Client: The target is an N-acetyltransferase domain-containing protein from an unclassified Pedobacter.

Target sequence: MYIIRRATIDDVEAIRNIAEKAWLTGHFNSRERQHALLTLEQVYSAEEIKVLLQGKVQCFLLIEDTLQPVGFISWSVEPLAFFIHQTYCLPSTQGKGYVSLLINEVLRIAAQEGKKIVDLKISSTQVNFKYYFNLGFELVTDGIIKRSDKSPAEFLFRRHLP

Starting minibinder: MSRRERRELRRAAEAYLRAMREALARGDFDRADAIGADEDLLDVMDKAKRDPELRAYYREFMALLRQMGRELKAQ

Backbone model:
């Protein structure tokens, strides 16, 4: 039994905890794990999430399973587009389709608000092209972004809205 | 880049693209997805994108990814 709702400032710790658990699922070796934790704390701390919510810089949805927050999605709004920034669900919810439920709700909201496109970026370490194609996204023509030789490539996916 | 490096990149790009075309031809979308997400392939394609003599390989890679998207939608 699930419910999707808008996040408020009272949800900052739930969002951080979900992000942390999803971030660490990759089974990093001990050095990579320590680096990953430091990076997460630097760029997605409770304070950063609070700033995003309070400043209306990003919108957040939570998905709750049995009244417990188990996933979230965040996006920013442009005049004709949404940009999805983060989508995380707890590992324990694997197989329940919650990531697709969150994305589809953002698509519905975007259509309701008259947006023409929804964009998202997915790291090459997490990409599943088939998954996003099945959600109706297409790969943007020059949509592979590599910021440095040491960073994973990113793919830009776009969903067009009627 | 050197002539040797360009030759090696061309050989790698052709091998990756051949494998991806074959997977798509038989409808093996899981295999095509795994090939397209391979980090070594992506490094090759990033370098191919930047080289005028190799850029056609990058363009084919992107076309194959979009072909996969169209074929999945048609199911």

Consultant: All structures and effects on binding here are model predictions, with no laboratory measurement behind them.

Client: Binder M62 rests against target L139, T141 and I144, while R66 grazes target L139, V140 and T141. Is the M62I, R66E mutant predicted to bind more strongly?

Consultant: No, about as well, so the starting design remains the template for further replacements. I62 keeps only I144, and E66 just brushes T141. The lost packing seems dispensable, or is offset by a new hydrogen bond from binder D33 to the target's K130 backbone.

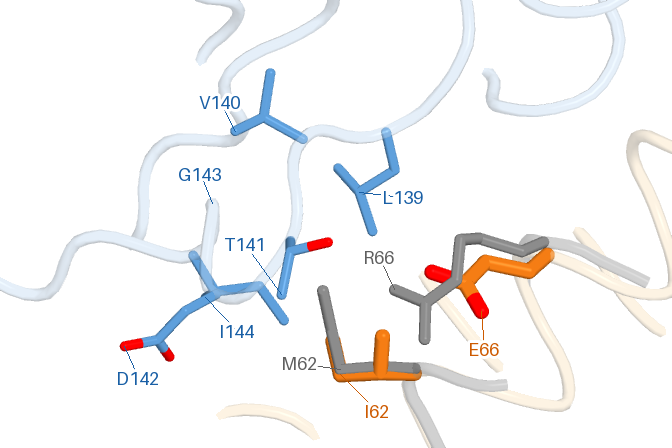
M62I and R66E near target L139 through I144, with old side chains gray, new ones orange and target residues blue. The close-ups each come from a single predicted structure, whose polar contacts are dashed; some don't hold up in repeat predictions, and the text doesn't count them.

Client: M68 lies against the target's F129 and F133. Does M68I reduce the predicted hold?

Consultant: No, it is essentially unaffected, and the template stays. I68 touches F133 alone, so reaching both rings appears unnecessary here.

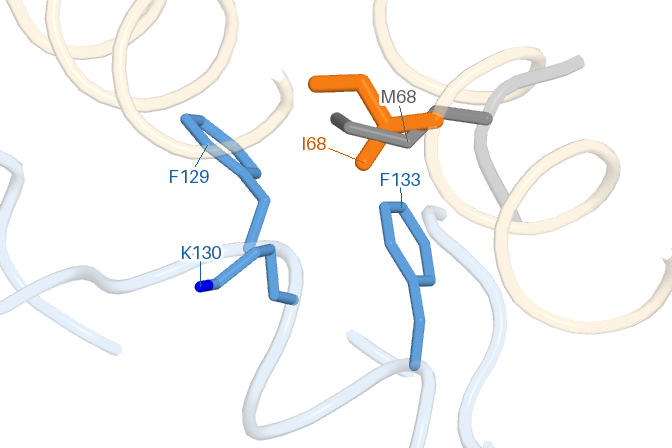
M68I with target F129, K130 and F133.

Client: D33 contacts target N128 and F129 and hydrogen-bonds to the F129 backbone; K49 skims target D142 and I144. Is the D33E, K49A mutant a stronger predicted binder than the template?

Consultant: No, equivalent, so neither is kept. A49 loses contact, while E33 retains aspartate's partners and adds target K130, including its backbone. Either acid can apparently accept these hydrogen bonds.

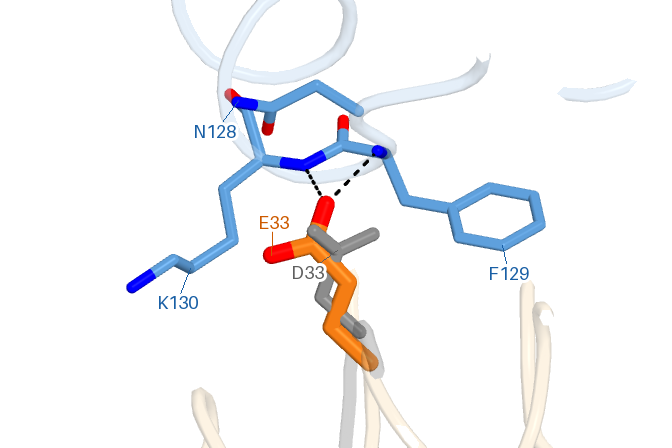
D33E with target N128, F129 and K130.

Client: G36 lightly touches target F129 and F155, and D40 has no lasting contact. True or false: the G36L, D40E mutant would outperform the template in predicted binding.

Consultant: False, it would underperform, and no reliable bound arrangement emerges. Leucine may crowd a spot where glycine lets the helix approach F129, though this pair cannot assign blame.

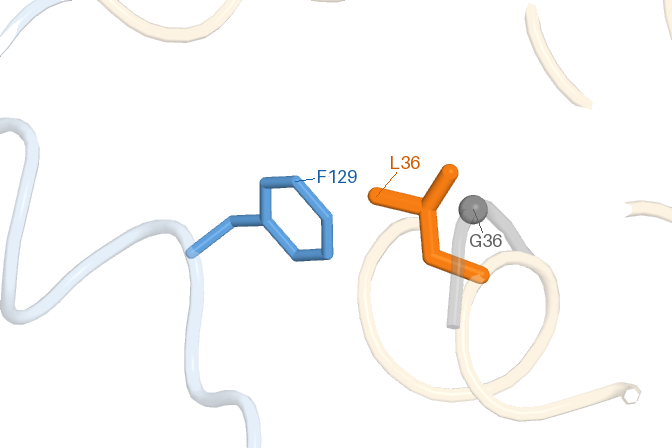
G36L beside target F129.

Client: D43 grazes target K146, and L65 nestles against target F129 and L139. Would you expect D43M with L65K to loosen the hold?

Consultant: Yes, greatly, and the predicted complex becomes uncertain. Burying lysine's charge among hydrophobic side chains is a likely cost, although D43M may contribute.

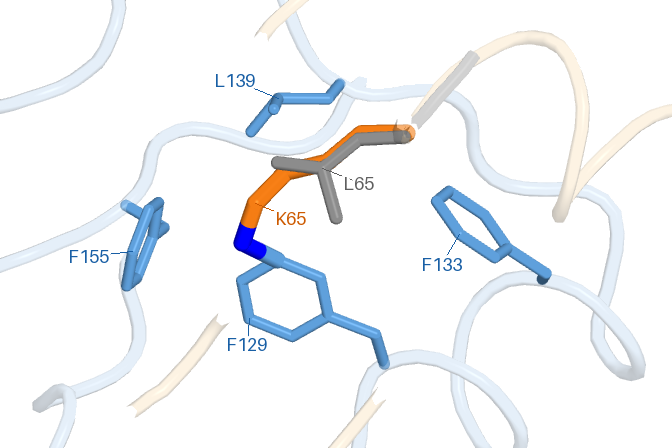
L65K among target F129, F133, L139 and F155.

Client: L42 leans on target F155. Is the mutant combining L42N with L65S, at that F129 and L139 contact, a stronger predicted binder?

Consultant: No, far weaker, again without a dependable placement. Two leucines become smaller polar residues, which probably cover the target's hydrophobic surface poorly.

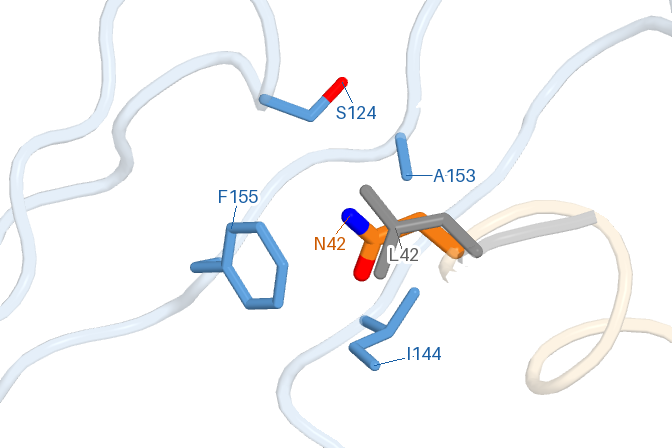
L42N with target S124, I144, A153 and F155.

Client: D30 forms a salt bridge with target K130, and L72 touches target K130 and F133. Does D30L with L72M reduce the modelled hold?

Consultant: Yes, it is reduced. L30 has no stable partner, and both M72 and binder M68 lose F133. Binder K49 and Y58 gain polar contacts to target D142, apparently too little to compensate.

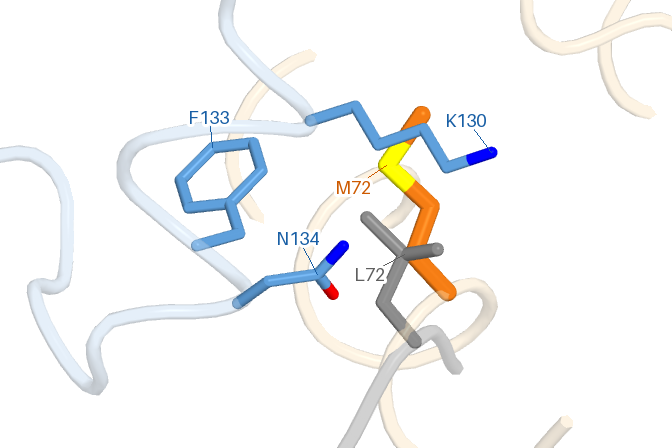
L72M with target K130, F133 and N134.

Client: D30M alone replaces the same partner of target K130. Is this mutant a stronger predicted binder than the template?

Consultant: No, equivalent, and it is not adopted. M30 makes no lasting contact, so the salt bridge looks expendable. That hints that the previous setback involved L72M, though leucine and methionine at 30 may differ.

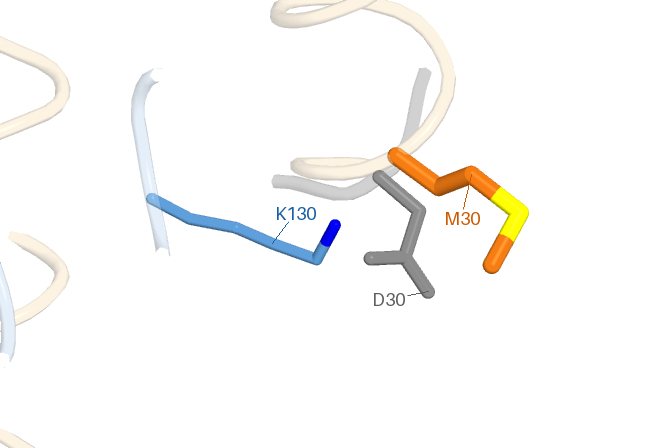
D30M beside target K130.

Client: D46 sits against target K146. True or false: the D46Q mutant would outperform the template in predicted binding.

Consultant: True, by a wide margin, and it becomes the template. Q46 still touches K146, and binder D33 gains packing and a backbone hydrogen bond with target K130. The contacts don't explain so large a gain. Perhaps a neutral side chain is easier to shield from water than an acid that formed no salt bridge.

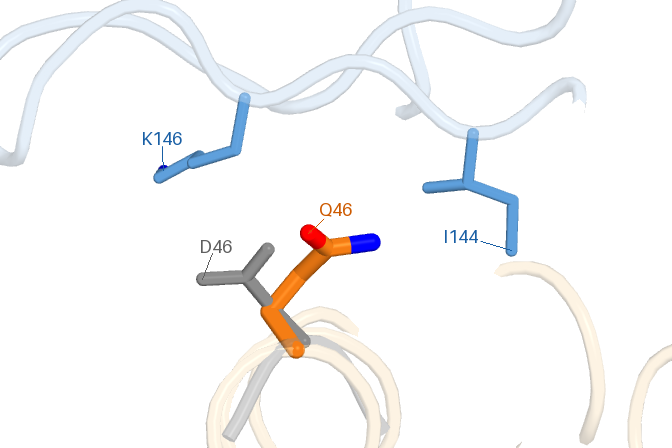
D46Q with target I144 and K146.

Client: E39 now hydrogen-bonds to target S124 but lies near the like charge of target E32. Would you expect E39N to loosen the hold?

Consultant: Yes, the predicted hold loosens. N39 only brushes S124, and the binder's D33, D43 and R66 each lose a polar contact. Asparagine removes the repulsion but may be too short to keep the site organized.

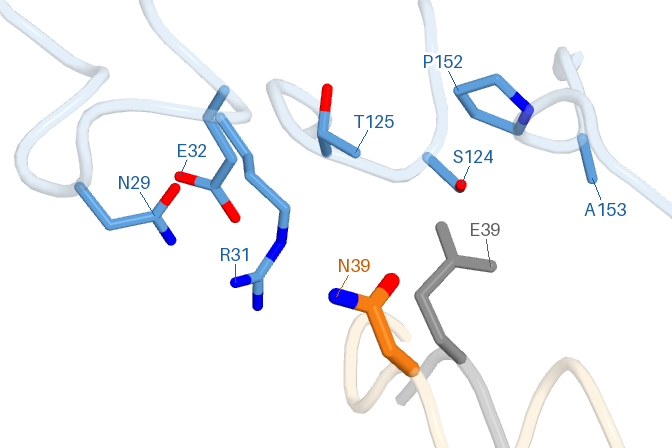
E39N with nearby target residues including R31, E32, S124 and T125.

Client: L65V shortens the side chain facing target F129 and L139. Is this mutant a stronger predicted binder?

Consultant: No, much weaker, even though V65 touches both and adds target F133. Hydrophobicity alone seems insufficient: leucine's reach and better helix-forming tendency probably matter, which also fits the lysine and serine results.

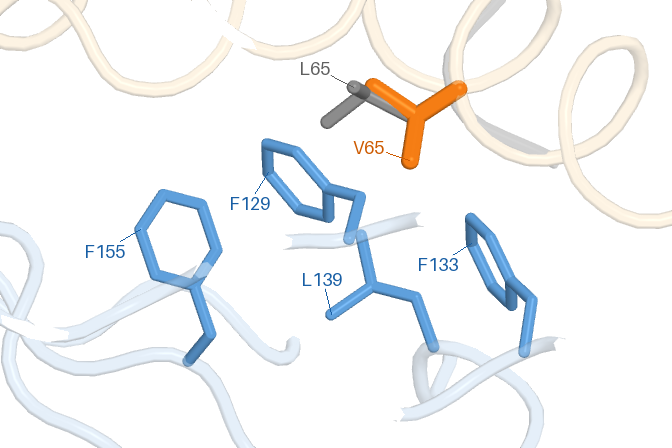
L65V among target F129, F133, L139 and F155.

Client: K73 only skims target F133, as G36 does target F129 and F155. Does G36L with K73L reduce the predicted hold?

Consultant: Yes, severely, leaving no trustworthy bound structure. Both mutants carrying G36L lose ground, which suggests little room at 36, although that replacement never appears alone.

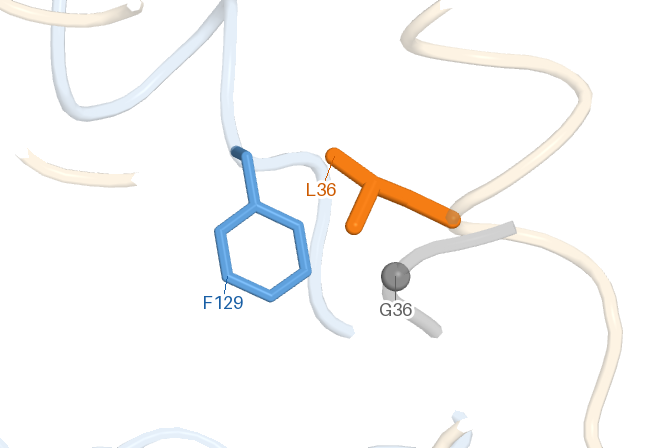
G36L next to target F129.

Client: L42 contacts target F155, and Q46 target K146. Is the L42I, Q46Y mutant a stronger predicted binder than the template?

Consultant: Yes, stronger, and both replacements carry forward. I42 keeps F155 and adds target S124, Y46 stays on K146, and binder E39 settles against target S124 and T125. Isoleucine may fit more snugly, and tyrosine offers a flat face to lysine's carbon chain, but their contributions cannot be separated.

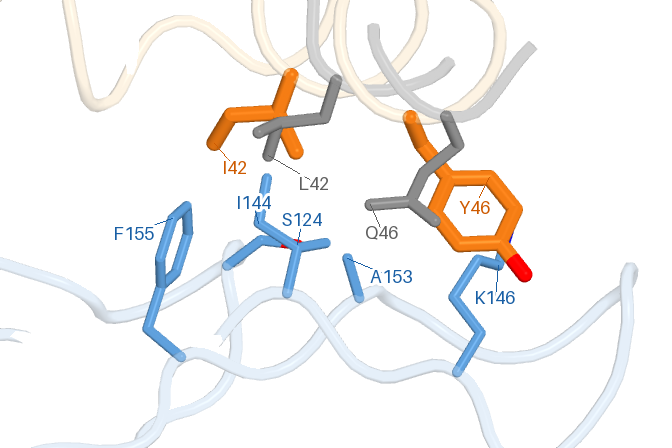
L42I and Q46Y with target S124, I144, K146, A153 and F155.

Client: Y46 rests on target K146, and F61 on target I144 and F155. True or false: the Y46N, F61Y mutant would outperform the template in predicted binding.

Consultant: False, they would tie, so the template stands. N46 merely grazes target I144 and A153, Y61 keeps only I144, and binder A37 gains target F129. A ring at 46 seems optional, unless F61Y masks a loss.

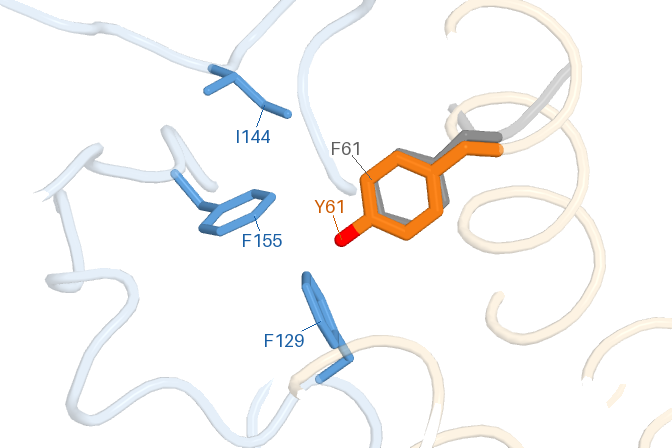
F61Y with target F129, I144 and F155.

Client: E39 touches target S124 and T125 and hydrogen-bonds to both. Would you expect E39Q to loosen the hold?

Consultant: No, the predicted hold is unchanged, and E39 stays. Q39 touches both residues and hydrogen-bonds to S124's side chain and backbone. Set beside E39N, this suggests that length matters more than charge.

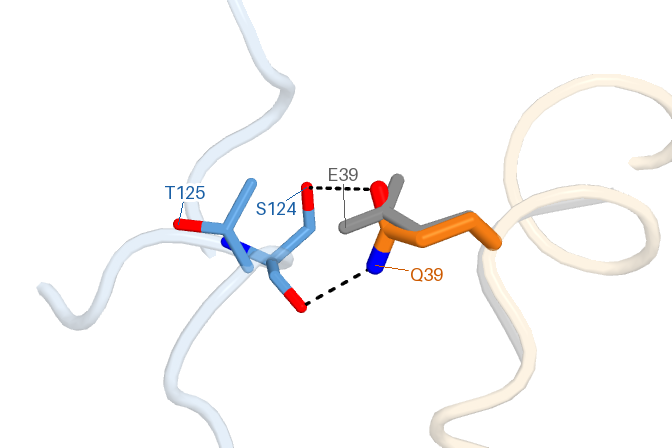
E39Q with target S124 and T125.

Client: D33 contacts target N128, F129 and K130, bonding to the backbone of the last two, and Y46 lies on target K146. Is the D33I, Y46D mutant a stronger predicted binder?

Consultant: No, far weaker. I33 cannot accept those hydrogen bonds and scarcely reaches the target, while D46 still touches K146. Both replacements are plausible culprits, since removing aspartate at 46 helped so much earlier.

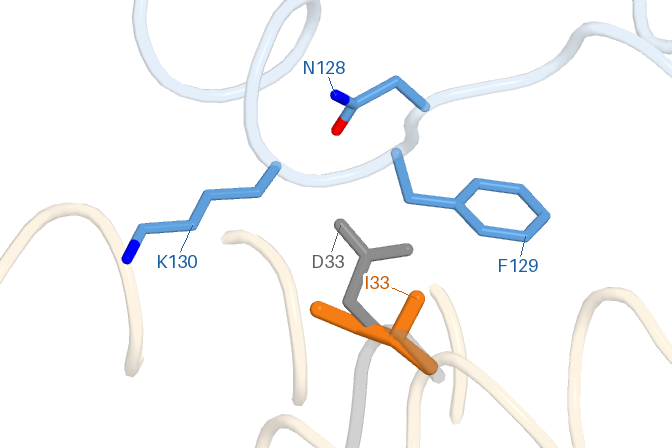
D33I with target N128, F129 and K130.

Client: M45 has no persistent target contact, while F61 meets target I144 and F155. Does M45A with F61Y reduce the modelled hold?

Consultant: No, it becomes firmer, and this is the new template. Y61 keeps both partners, A45 brushes I144, and binder Y46 and A37 gain target I144 and F129 respectively, although E39 loses its hydrogen bonds to target S124 and T125. Alanine may make room for the tyrosines to settle, but neither replacement earns the credit alone.

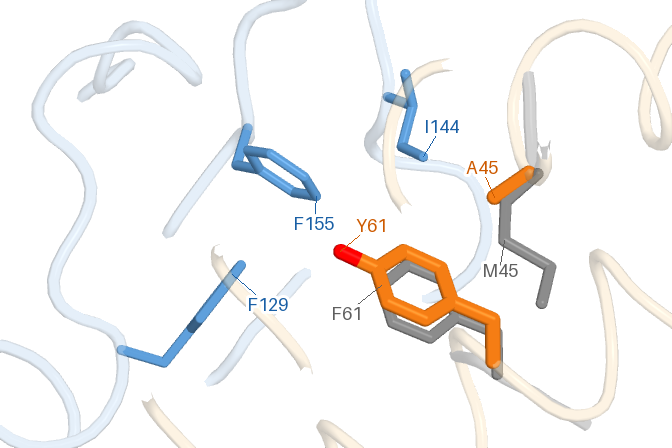
F61Y and M45A with target F129, I144 and F155.

Client: A19 makes no regular target contact, and F29 lies against target K130. Is the A19P, F29Y mutant a stronger predicted binder than the template?

Consultant: No, equivalent, so neither is kept. P19 stays off the target and Y29 only skims K130, suggesting that this packing is peripheral. Proline can disrupt a helix, so the tie is no assurance about folding.

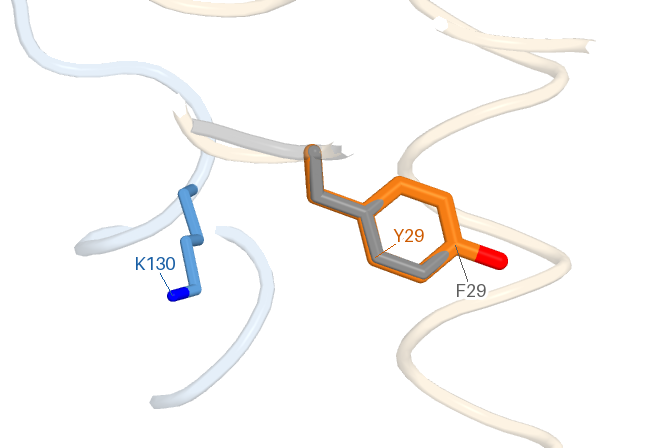
F29Y beside target K130.

Client: D40 has no stable partner, and R50 forms a salt bridge with target D149. True or false: the D40E, R50M mutant would outperform the template in predicted binding.

Consultant: False, they would tie, and the template stays. Neither new residue holds a contact, so this bridge also seems expendable. The tolerance of D40E here adds to the suspicion against G36L.

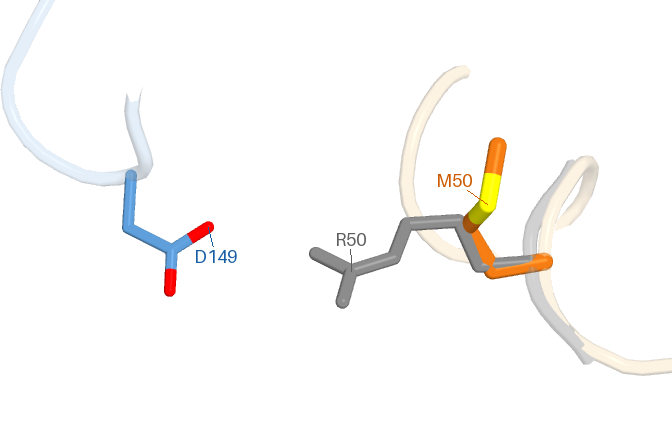
R50M beside target D149.

Client: Which design comes out best overall?

Consultant: The one carrying L42I, M45A, D46Y and F61Y. It is predicted to bind far better than the start, with a confidently modelled interface.

Final sequence: MSRRERRELRRAAEAYLRAMREALARGDFDRADAIGADEDLIDVAYKAKRDPELRAYYREYMALLRQMGRELKAQ

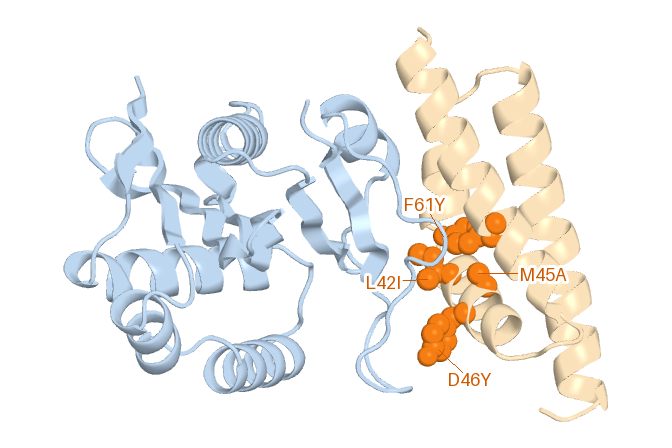
The final complex, with the target pale blue, the binder pale orange and side chains that differ from the start as orange spheres.

Client: What does this target want from a binder?

Consultant: The predictions favor well-fitted hydrophobic cover: leucine at binder position 65 against target F129 and L139, isoleucine or leucine at 42 against target F155, and tyrosine at 61 over target I144 and F155, paired with alanine at 45. Binder M62, M68 and L72 extend that cover, with isoleucine tolerated at 62 and 68.

They also favor a neutral residue at 46, such as glutamine or tyrosine, beside target K146; an acid at 33 for the target's F129 and K130 backbone; glutamate or glutamine at 39 near target S124; and glycine at 36. The salt bridges from binder positions 30 and 50 appear optional.

They argue against aspartate at 46, valine at 65 and asparagine at 39. From paired replacements, and so less certainly, they also discourage polar residues at 42 or 65, bulk at 36 and a hydrophobic residue at 33.